A glutamate on one of the target's helices had three binder side chains gathered around it, two phenylalanines and a leucine. It belonged to an LpdD-like chaperone-like domain-containing protein from Ligilactobacillus, and the binder was an antibody Fv. Every structure and binding change described here came from computation, and none was observed in an experiment.

The target, possibly one domain of a longer protein: MEQREFSVTLADYTITLTALQLGRDLFVSITGGDVPHIGTLTSYAKEGVLSLQQFPSHSGRVHKDNVLAERVLTTIKPYLQGNCVLTAGVHVDGITKEQIQASFTMVDQLAEKLAQWLKTEQIMTPLPQYKKS

The starting binder: VH: EVQLQESGPSLVKPSQTLSLTCSVTGDSVTGDFWSWIRKFPGNKLEYMGYIMLFGGTDYHPSLKSRISITRDTSKNQYYLQLNSVTTEDTATYYCARWYFDYWGQGTSVTVSS VL: DIVLTQSPATLSVTPGDSVSLSCRASQSIGEALHWYQQKSHESPRLLIKYASNLMSGIPSRFSGSGSGTDFTLSINSVETEDFGMYFCQQTFLLLPTFGGGTKLEIK

Backbone model:
Amino acid sequence: MEQREFSVTLADYTITLTALQLGRDLFVSITGGDVPHIGTLTSYAKEGVLSLQQFPSHSGRVHKDNVLAERVLTTIKPYLQGNCVLTAGVHVDGITKEQIQASFTMVDQLAEKLAQWLKTEQIMTPLPQYKKS
Amino acid sequence: EVQLQESGPSLVKPSQTLSLTCSVTGDSVTGDFWSWIRKFPGNKLEYMGYIMLFGGTDYHPSLKSRISITRDTSKNQYYLQLNSVTTEDTATYYCARWYFDYWGQGTSVTVSS
Amino acid sequence: DIVLTQSPATLSVTPGDSVSLSCRASQSIGEALHWYQQKSHESPRLLIKYASNLMSGIPSRFSGSGSGTDFTLSINSVETEDFGMYFCQQTFLLLPTFGGGTKLEIK
């Protein structure tokens, strides 16, 4: 089970992306600011099926937590071998307009780092062989 | 391969609504961010807005009061509606995927009496 | 809004010349700058993403460099198929913006 963590700091706060490889599937956590949390859950299944859950404890509209996960997903999608689940929860007390804008820049940089890691893993990791049940 | 094709009228009268369709093949309109861009006479490109994976939209502030981007997932199409057009809206209109790696061929729209 | 200023507005060259096109941002945008080519009567084509990453299928005579506010697209030994418009674009903010373009034309 392989894991990677990437961080980017801009506009006086940090966003962290953690990725966990579960066989062919990928789990991604996007957190940042003063109180990391789960604001949204985005899922991508093989065959292109998508779902989104927004949790009431966090407003995604100003931070747009789902937009962060969606930007990461669109960047890494070509390199996914299976299902992908992304959580996003970024909270900065008294967040400024500059900090909201910086969140999109930071996650785009994190998404590129994740994409490069996934590209390397595709080269080094053979496809799983499933046993008959 | 991803392909995008714009369709709609080439001539629209001032004060009317411009409506354009982008037909997408090779990818899903729910699988990425999908945008509208226009090129004015004189080669100025203006980003108009996009629709996201779950139907959320964001628009250029100068257009926000009169623009709408929508989609129909069963037809794999997305749409531009621009209300109350003027001659300043005369442009070539493009649909494009996010990071603009795939563009339609463009459709020329003239706003004139 | 982030303003992108491209220079020169027009560049007249002979095939075989090497050229550089400039894009300057009104604020730092890191490497979130992309380059497009648009030939007459065609749609724009993405050449380079994130300042220096050449897209698949784009000839190696194209290269990009820069970060922060100053960016350059270089074409080593211009070919006749390279004439047309070149645009830079930023995606640093949620709302992308484009530069005014540089026209590359035959002398």
């Amino acid at each position: 089970m392989e894991q990677r963590e990437f961080s980017v700091t801009l506009a006086d706060y940090t966003i962290t992306l953690t990725a966990l490889q579960l066989g062919r599937d990928l789990f991604v956590s996007i957190t940042g600011g003063d109180v990391p949390h789960i604001g949204t859950l985005t899922s991508y299944a093989k065959e292109g099926v998508l779902s989104l859950q927004q949790f009431p404890s966090h407003s995604g509209r100003v931070h747009k937590d789902n937009v962060l996960a969606e930007r990461v997903l669109t960047t890494i999608k070509p390199y996914l071998q299976g299902n992908c689940v992304l959580t996003a929860g970024v909270h900065v007390d008294g967040i400024t307009k500059e900090q909201i804008q910086a969140s999109f820049t930071m996650v785009d940089q994190l998404a590129e780092k994740l994409a490069q890691w996934l590209k390397t893993e595709q080269i080094m990791t053979p496809l799983p062989q499933y046993k008959k049940s | 391969e991803v392909q995008l094709q714009e369709s709609g009228p080439s001539l629209v009268k001032p004060s009317q609504t411009l409506s354009l369709t982008c037909s997408v093949t090779g990818d899903s309109v729910t699988g990425d961010f999908w945008s509208w861009i226009r090129k004015f006479p004189g080669n100025k490109l203006e980003y108009m807005g996009y629709i996201m994976l779950f139907g959320g939209t964001d628009y250029h502030p100068s257009l926000k009061s009169r623009i709408s981007i929508t989609r129909d997932t069963s037809k794999n199409q997305y749409y531009l509606q621009l209300n109350s057009v003027t001659t300043e809206d005369t442009a070539t209109y493009y649909c494009a995927r996010w990071y603009f790696d795939y563009w339609g061929q463009g459709t020329s729209v003239t706003v004139s009496s | 809004d982030i303003v992108l200023t491209q220079s020169p507005a027009t560049l007249s060259v002979t095939p075989g010349d090497s050229v550089s096109l400039s894009c300057r941002a009104s604020q730092s945008i890191g490497e979130a700058l992309h380059w497009y080519q648009q030939k007459s009567h065609e749609s724009p084509r993405l050449l380079i993403k994130y300042a220096s990453n050449l897209m698949s299928g784009i000839p190696s005579r194209f290269s990009g460099s820069g970060s922060g506010t100053d960016f350059t697209l270089s074409i080593n030994s211009v070919e006749t198929e390279d004439f047309g418009m070149y645009f830079c674009q930023q995606t640093f903010l949620l709302l992308p913006t484009f530069g005014g373009g540089t026209k590359l034309e035959i002398k």

Heavy and light chain residues carry the prefixes H: and L:, numbered sequentially along each chain rather than by an antibody scheme. Residues without a prefix, like that glutamate, E70, are the target's. Each mutant was made from the best design so far, called the reference, and compared with it.

The first mutant combined F to L at position H:33 with F to Y at position H:54, and was expected to lower affinity sharply. In the reference, H:F33 in CDR-H1 lay against the helical residues E70, R71 and T74. H:F54 in CDR-H2 reached from E70 to the strand residues T42, L50, S51 and L52. The mutant had no reliable pose, so there were no new contacts to read, and neither substitution was kept.

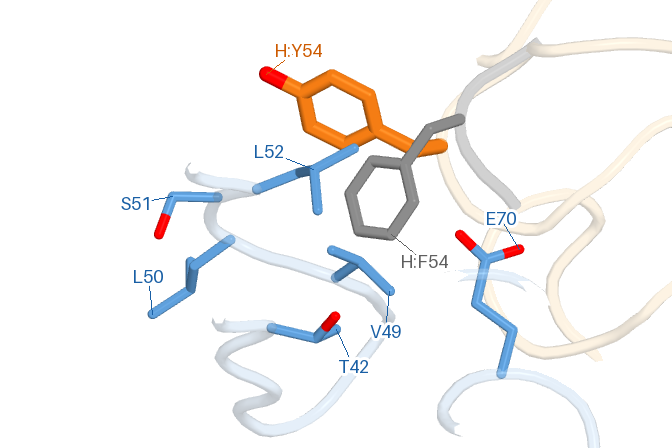
F to Y at position H:54 near T42, L50, L52 and E70, with the old side chain gray, the new one orange and the target's residues blue. In every panel, a dashed line is a polar contact in that particular model; the discussion ignores those that don't recur across predictions.

Bearing F to I at position H:33 and F to D at position H:54, the binder was predicted to bind far less strongly. Again the complex could not be placed with confidence. Putting a small, charged aspartate beside E70 and two leucines seemed a likely cost, but the paired substitutions left the blame unassigned.

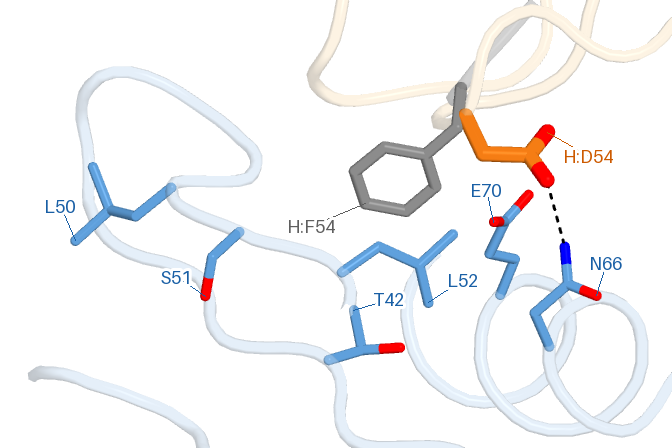
F to D at position H:54, with L50, L52, N66 and E70.

Next came L to H at position H:53 with L to W at position L:94, giving a much looser binder in the model. H:L53 in CDR-H2 had touched L50, E70 and T74 while its backbone hydrogen-bonded to E70, and L:L94 in CDR-L3 had rested on F104. The mutant's placement was uncertain. Histidine's polarity or tryptophan's bulk might have upset these hydrophobic contacts.

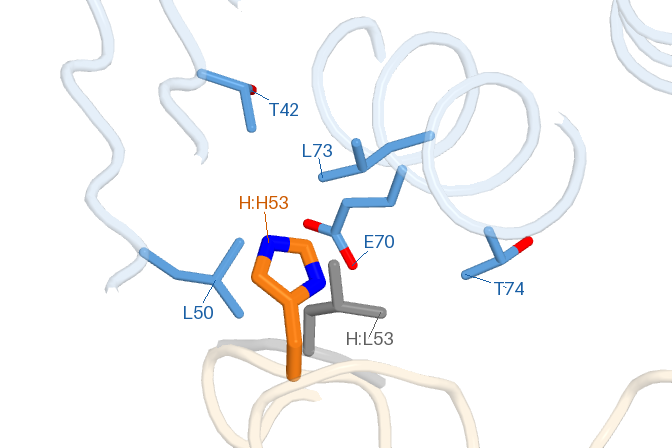
L to H at position H:53, laid onto the earlier design's pose beside L50, E70 and T74.

D to K at position H:32 together with L to S at position H:53 was expected to cut affinity heavily. H:D32 in CDR-H1 had sat against T74. Lysine reversed its charge near the target's K77, while serine removed most of the leucine's nonpolar surface. Either could have hurt, and no dependable pose emerged to help decide.

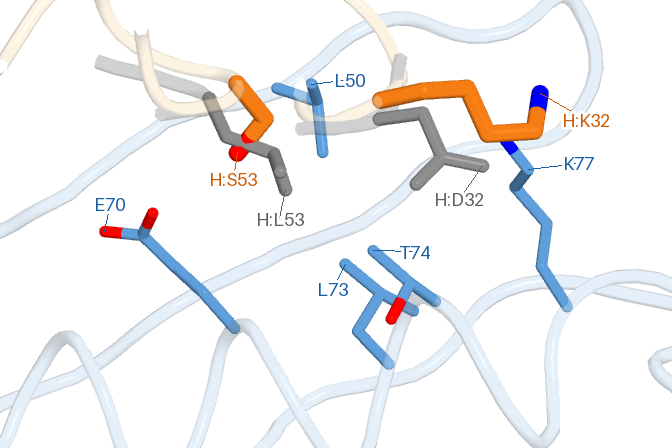
L to S at position H:53 and D to K at position H:32, laid onto the earlier design's pose near L50, E70, T74 and K77.

With F to Y at position H:33 alone, predicted binding was far weaker. One added hydroxyl was enough to leave the model unsure where the binder sat. The ring's place against E70, R71 and T74 may have offered no room for a longer side chain with a polar tip.

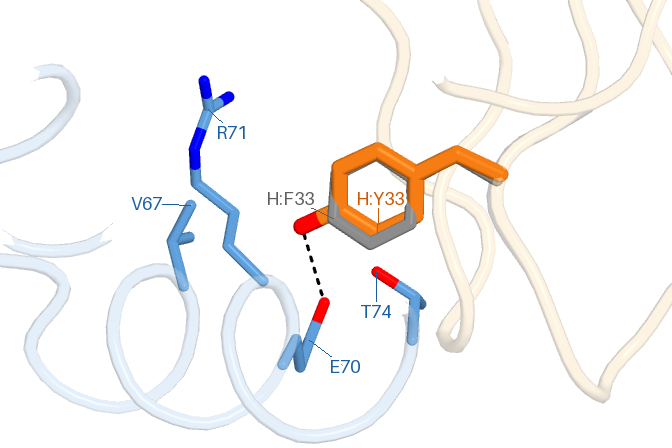
F to Y at position H:33, with V67, E70, R71 and T74.

T to S at position L:91 gave a binder modelled as about as tight as the reference. This CDR-L3 threonine had only grazed R71, and the serine made no lasting contact with the target. The missing methyl group apparently mattered little, and the reference stayed as it was.

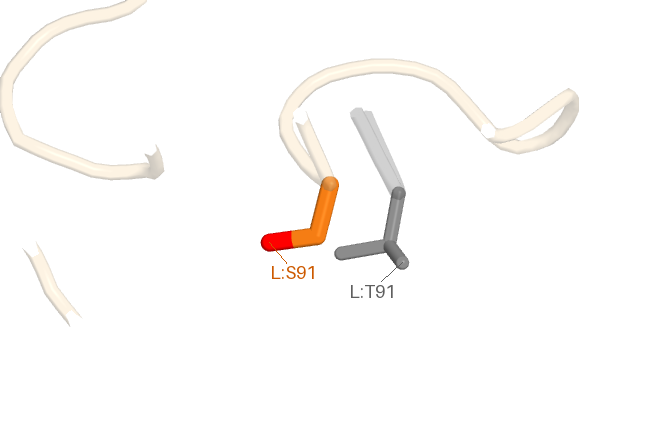
T to S at position L:91, with no target residue close enough to be drawn.

L to N at position H:53 plus Y to F at position L:50 was expected to lower affinity greatly. Asparagine is close to leucine in size but polar, plausibly a poor neighbor for L50. The CDR-L2 substitution took the hydroxyl off a ring that had leaned on E112. Their effects could not be separated, and the mutant lacked a trustworthy pose.

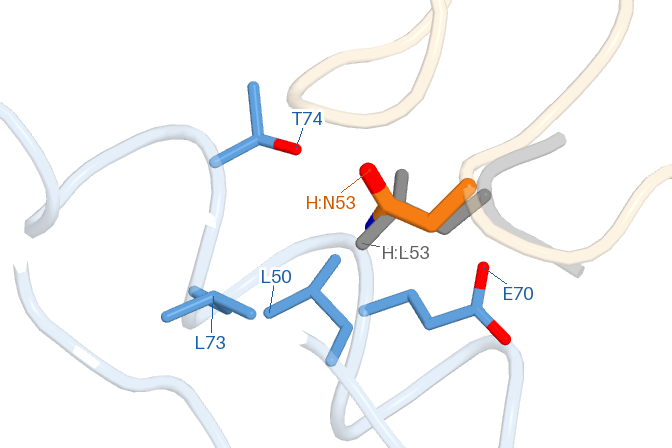
L to N at position H:53, with L50, E70, L73 and T74.

Carrying D to A at position H:32 and F to H at position H:54, the binder was computed to bind much less strongly. Alanine trimmed the side chain beside T74, and histidine offered L50 and L52 a smaller, more polar ring. Lost packing was a reasonable guess, though no new contacts could be established.

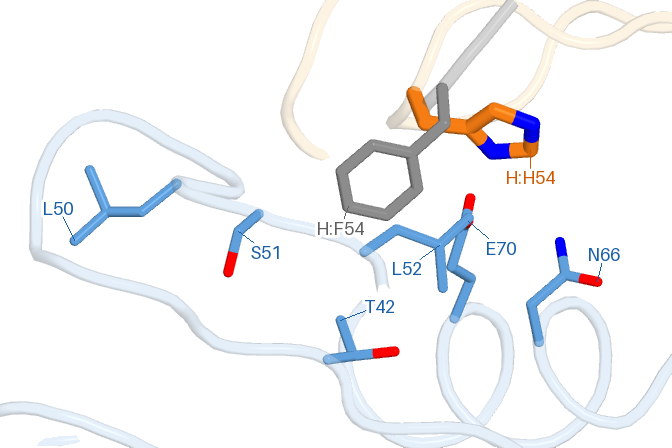
F to H at position H:54, with T42, L50, L52 and E70.

The pairing of D to Y at position H:27 with F to Y at position H:54 produced a far looser predicted binder. H:D27 in CDR-H1 had formed a salt bridge with K77, which a neutral tyrosine cannot do. The binding arrangement was unresolved, and the hydroxyl added at H:54 could also have contributed.

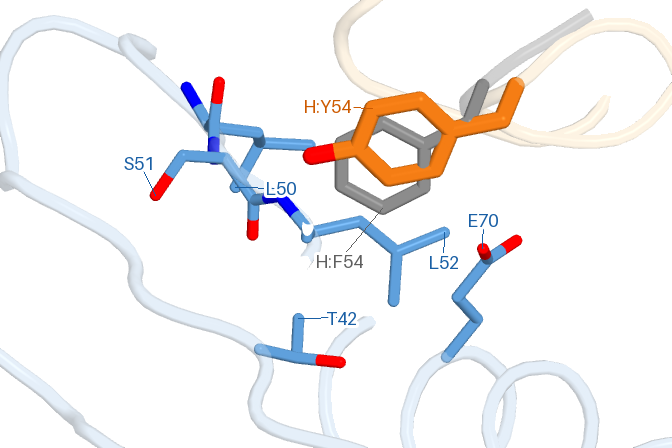
F to Y at position H:54, with T42, L50, S51, L52 and E70.

L to F at position H:53 with F to W at position H:54 was expected to reduce affinity steeply. Both CDR-H2 side chains stayed hydrophobic but grew, and the model found no convincing fit. Perhaps the space between the target's strands and helix could not take both. The starting design remained the reference.

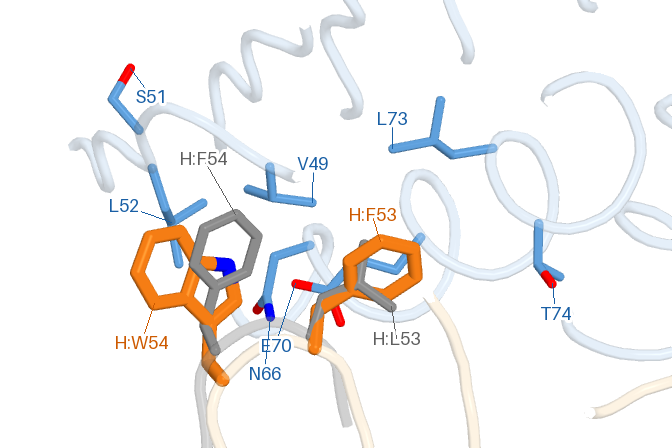
F to W at position H:54 and L to F at position H:53, with L52, N66, E70, L73 and T74.

With Y to R at position H:99, the binder was predicted to bind far more strongly. In CDR-H3, the tyrosine had hydrogen-bonded to D108, whereas the arginine hydrogen-bonded to T75. That exchange of partners hardly explained so large a gain. A long, positive side chain might have suited the neighborhood of acidic D108, but no salt bridge appeared. This mutant became the reference.

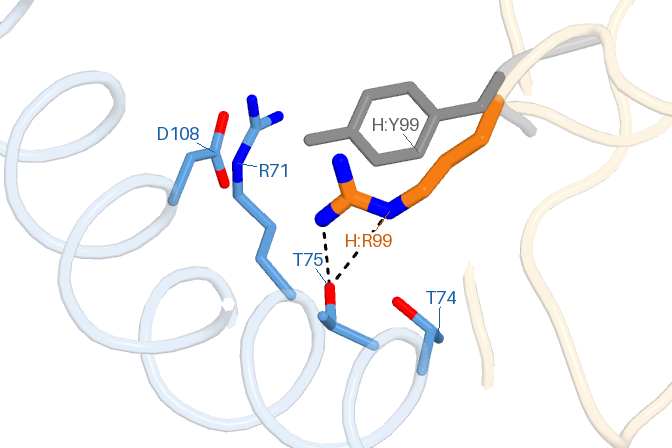
Y to R at position H:99, with R71, T74, T75 and D108.

G to D at position L:30 and L to G at position L:93 made a tighter binder in the model. In CDR-L1, the glycine had made no consistent contact, but the aspartate touched L10 and hydrogen-bonded to Q109. In CDR-L3, L:93 gave up its packing on Q101 and formed a backbone hydrogen bond to T105, while L:F92 lost its own bond to T105 and picked up Q101. Glycine's flexibility may have let the loop resettle. Elsewhere, H:L53 reached L73 and the framework residue L:K49 formed a salt bridge with E112. Both substitutions were carried forward, with the credit undivided.

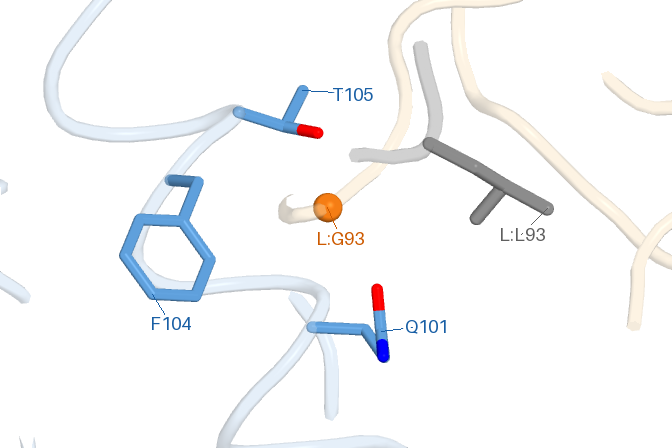
L to G at position L:93, with Q101, F104 and T105.

G to T at position H:31 with F to Y at position L:92 was expected to raise affinity. The CDR-H1 glycine had held K77 only through a backbone hydrogen bond. Threonine kept that bond, added one from its side chain and nestled against Y44 and K77, while neighboring H:D32 gained a salt bridge to K77. The CDR-L3 ring stayed on Q101, A102 and T105 but left L10, and H:L53 lost touch with T74. The fuller set of partners for K77 looked like the best explanation, though neither substitution was tried alone. Both entered the reference.

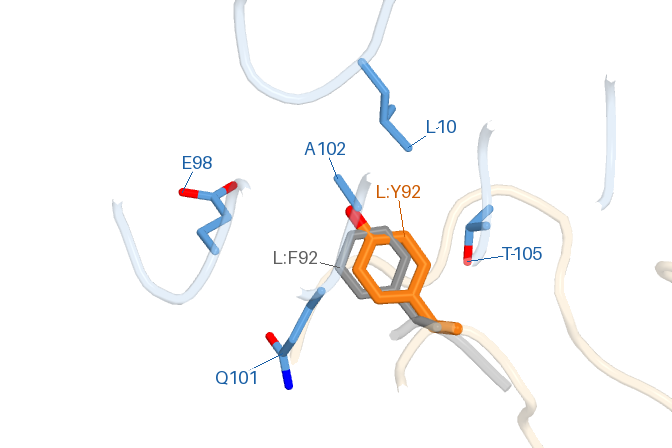
F to Y at position L:92, with L10, Q101, A102 and T105.

Bearing F to Y at position H:54 and T to N at position L:91, the binder was predicted to bind less strongly. The tyrosine stayed against L50, S51, L52 and E70 and hydrogen-bonded to the backbone of S51 and L52, but no longer touched T42. At L:91, faint contacts with R71, T105 and D108 dwindled to a brush with D108. The new hydrogen bonds may not have repaid the lost packing and the cost of taking a hydroxyl out of water. The pair was dropped.

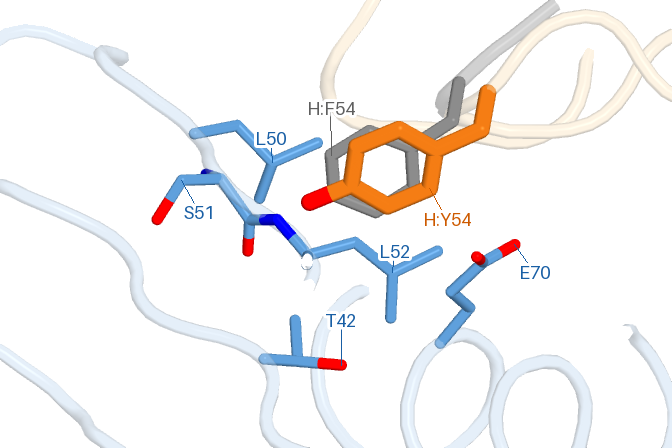
F to Y at position H:54, with T42, L50, S51, L52 and E70.

T to S at position H:30 with F to I at position H:33 left the modelled binder about as tight as the reference. H:30 in CDR-H1 remained peripheral, skimming G48 as well as L50. The isoleucine kept R71 and T74 but lost E70, which H:M52 now touched, perhaps in compensation. So a ring was not essential at H:33 in this setting, although the same isoleucine had been in a much poorer mutant alongside aspartate at H:54. Neither substitution was adopted.

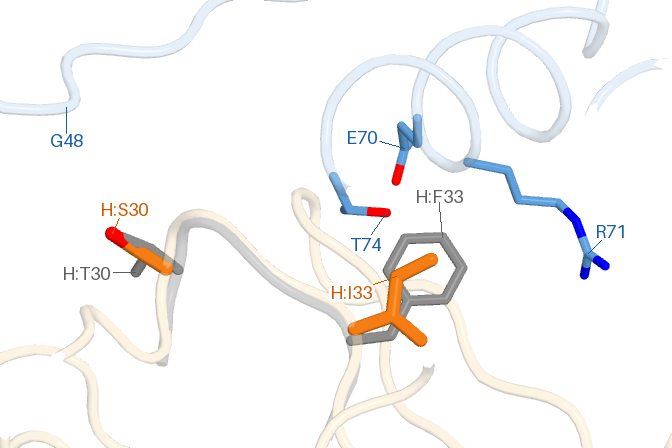
F to I at position H:33 and T to S at position H:30, with G48, E70, R71 and T74.

The best design therefore carried H:R99, L:D30, L:G93, H:T31 and L:Y92. It had a confidently modelled interface and was predicted to bind far more strongly than the start.

Its sequence: VH: EVQLQESGPSLVKPSQTLSLTCSVTGDSVTTDFWSWIRKFPGNKLEYMGYIMLFGGTDYHPSLKSRISITRDTSKNQYYLQLNSVTTEDTATYYCARWRFDYWGQGTSVTVSS VL: DIVLTQSPATLSVTPGDSVSLSCRASQSIDEALHWYQQKSHESPRLLIKYASNLMSGIPSRFSGSGSGTDFTLSINSVETEDFGMYFCQQTYGLLPTFGGGTKLEIK

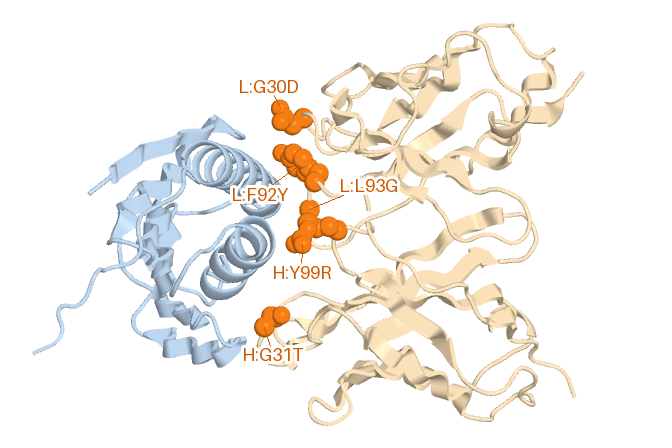
The whole final complex, with the target pale blue, the binder pale orange and the side chains that differ from the start as orange spheres.

For this target, the predictions favored a hydrophobic center around E70: leucine at H:53, phenylalanine at H:54, and phenylalanine or possibly isoleucine at H:33, flanked by H:M52 on V67 and H:W98 on R71. Beside it, they favored surrounding K77 with aspartates at H:27 and H:32 and threonine at H:31. Arginine at H:99 was the one substitution shown to help on its own, though its bond to T75 was not among the final model's contacts.

Along the other helix, the favored light chain offered an aromatic ring at L:92 for Q101, A102 and T105, glycine next to it, and leucine at L:94 for F104. Aspartate at L:30 met Q109, and L:K49 and L:Y50 met E112. The clearest thing to avoid was tyrosine at H:33. Polar or larger replacements at H:53 and H:54, and loss of either CDR-H1 aspartate, also looked unfavorable, although each was seen only alongside another substitution.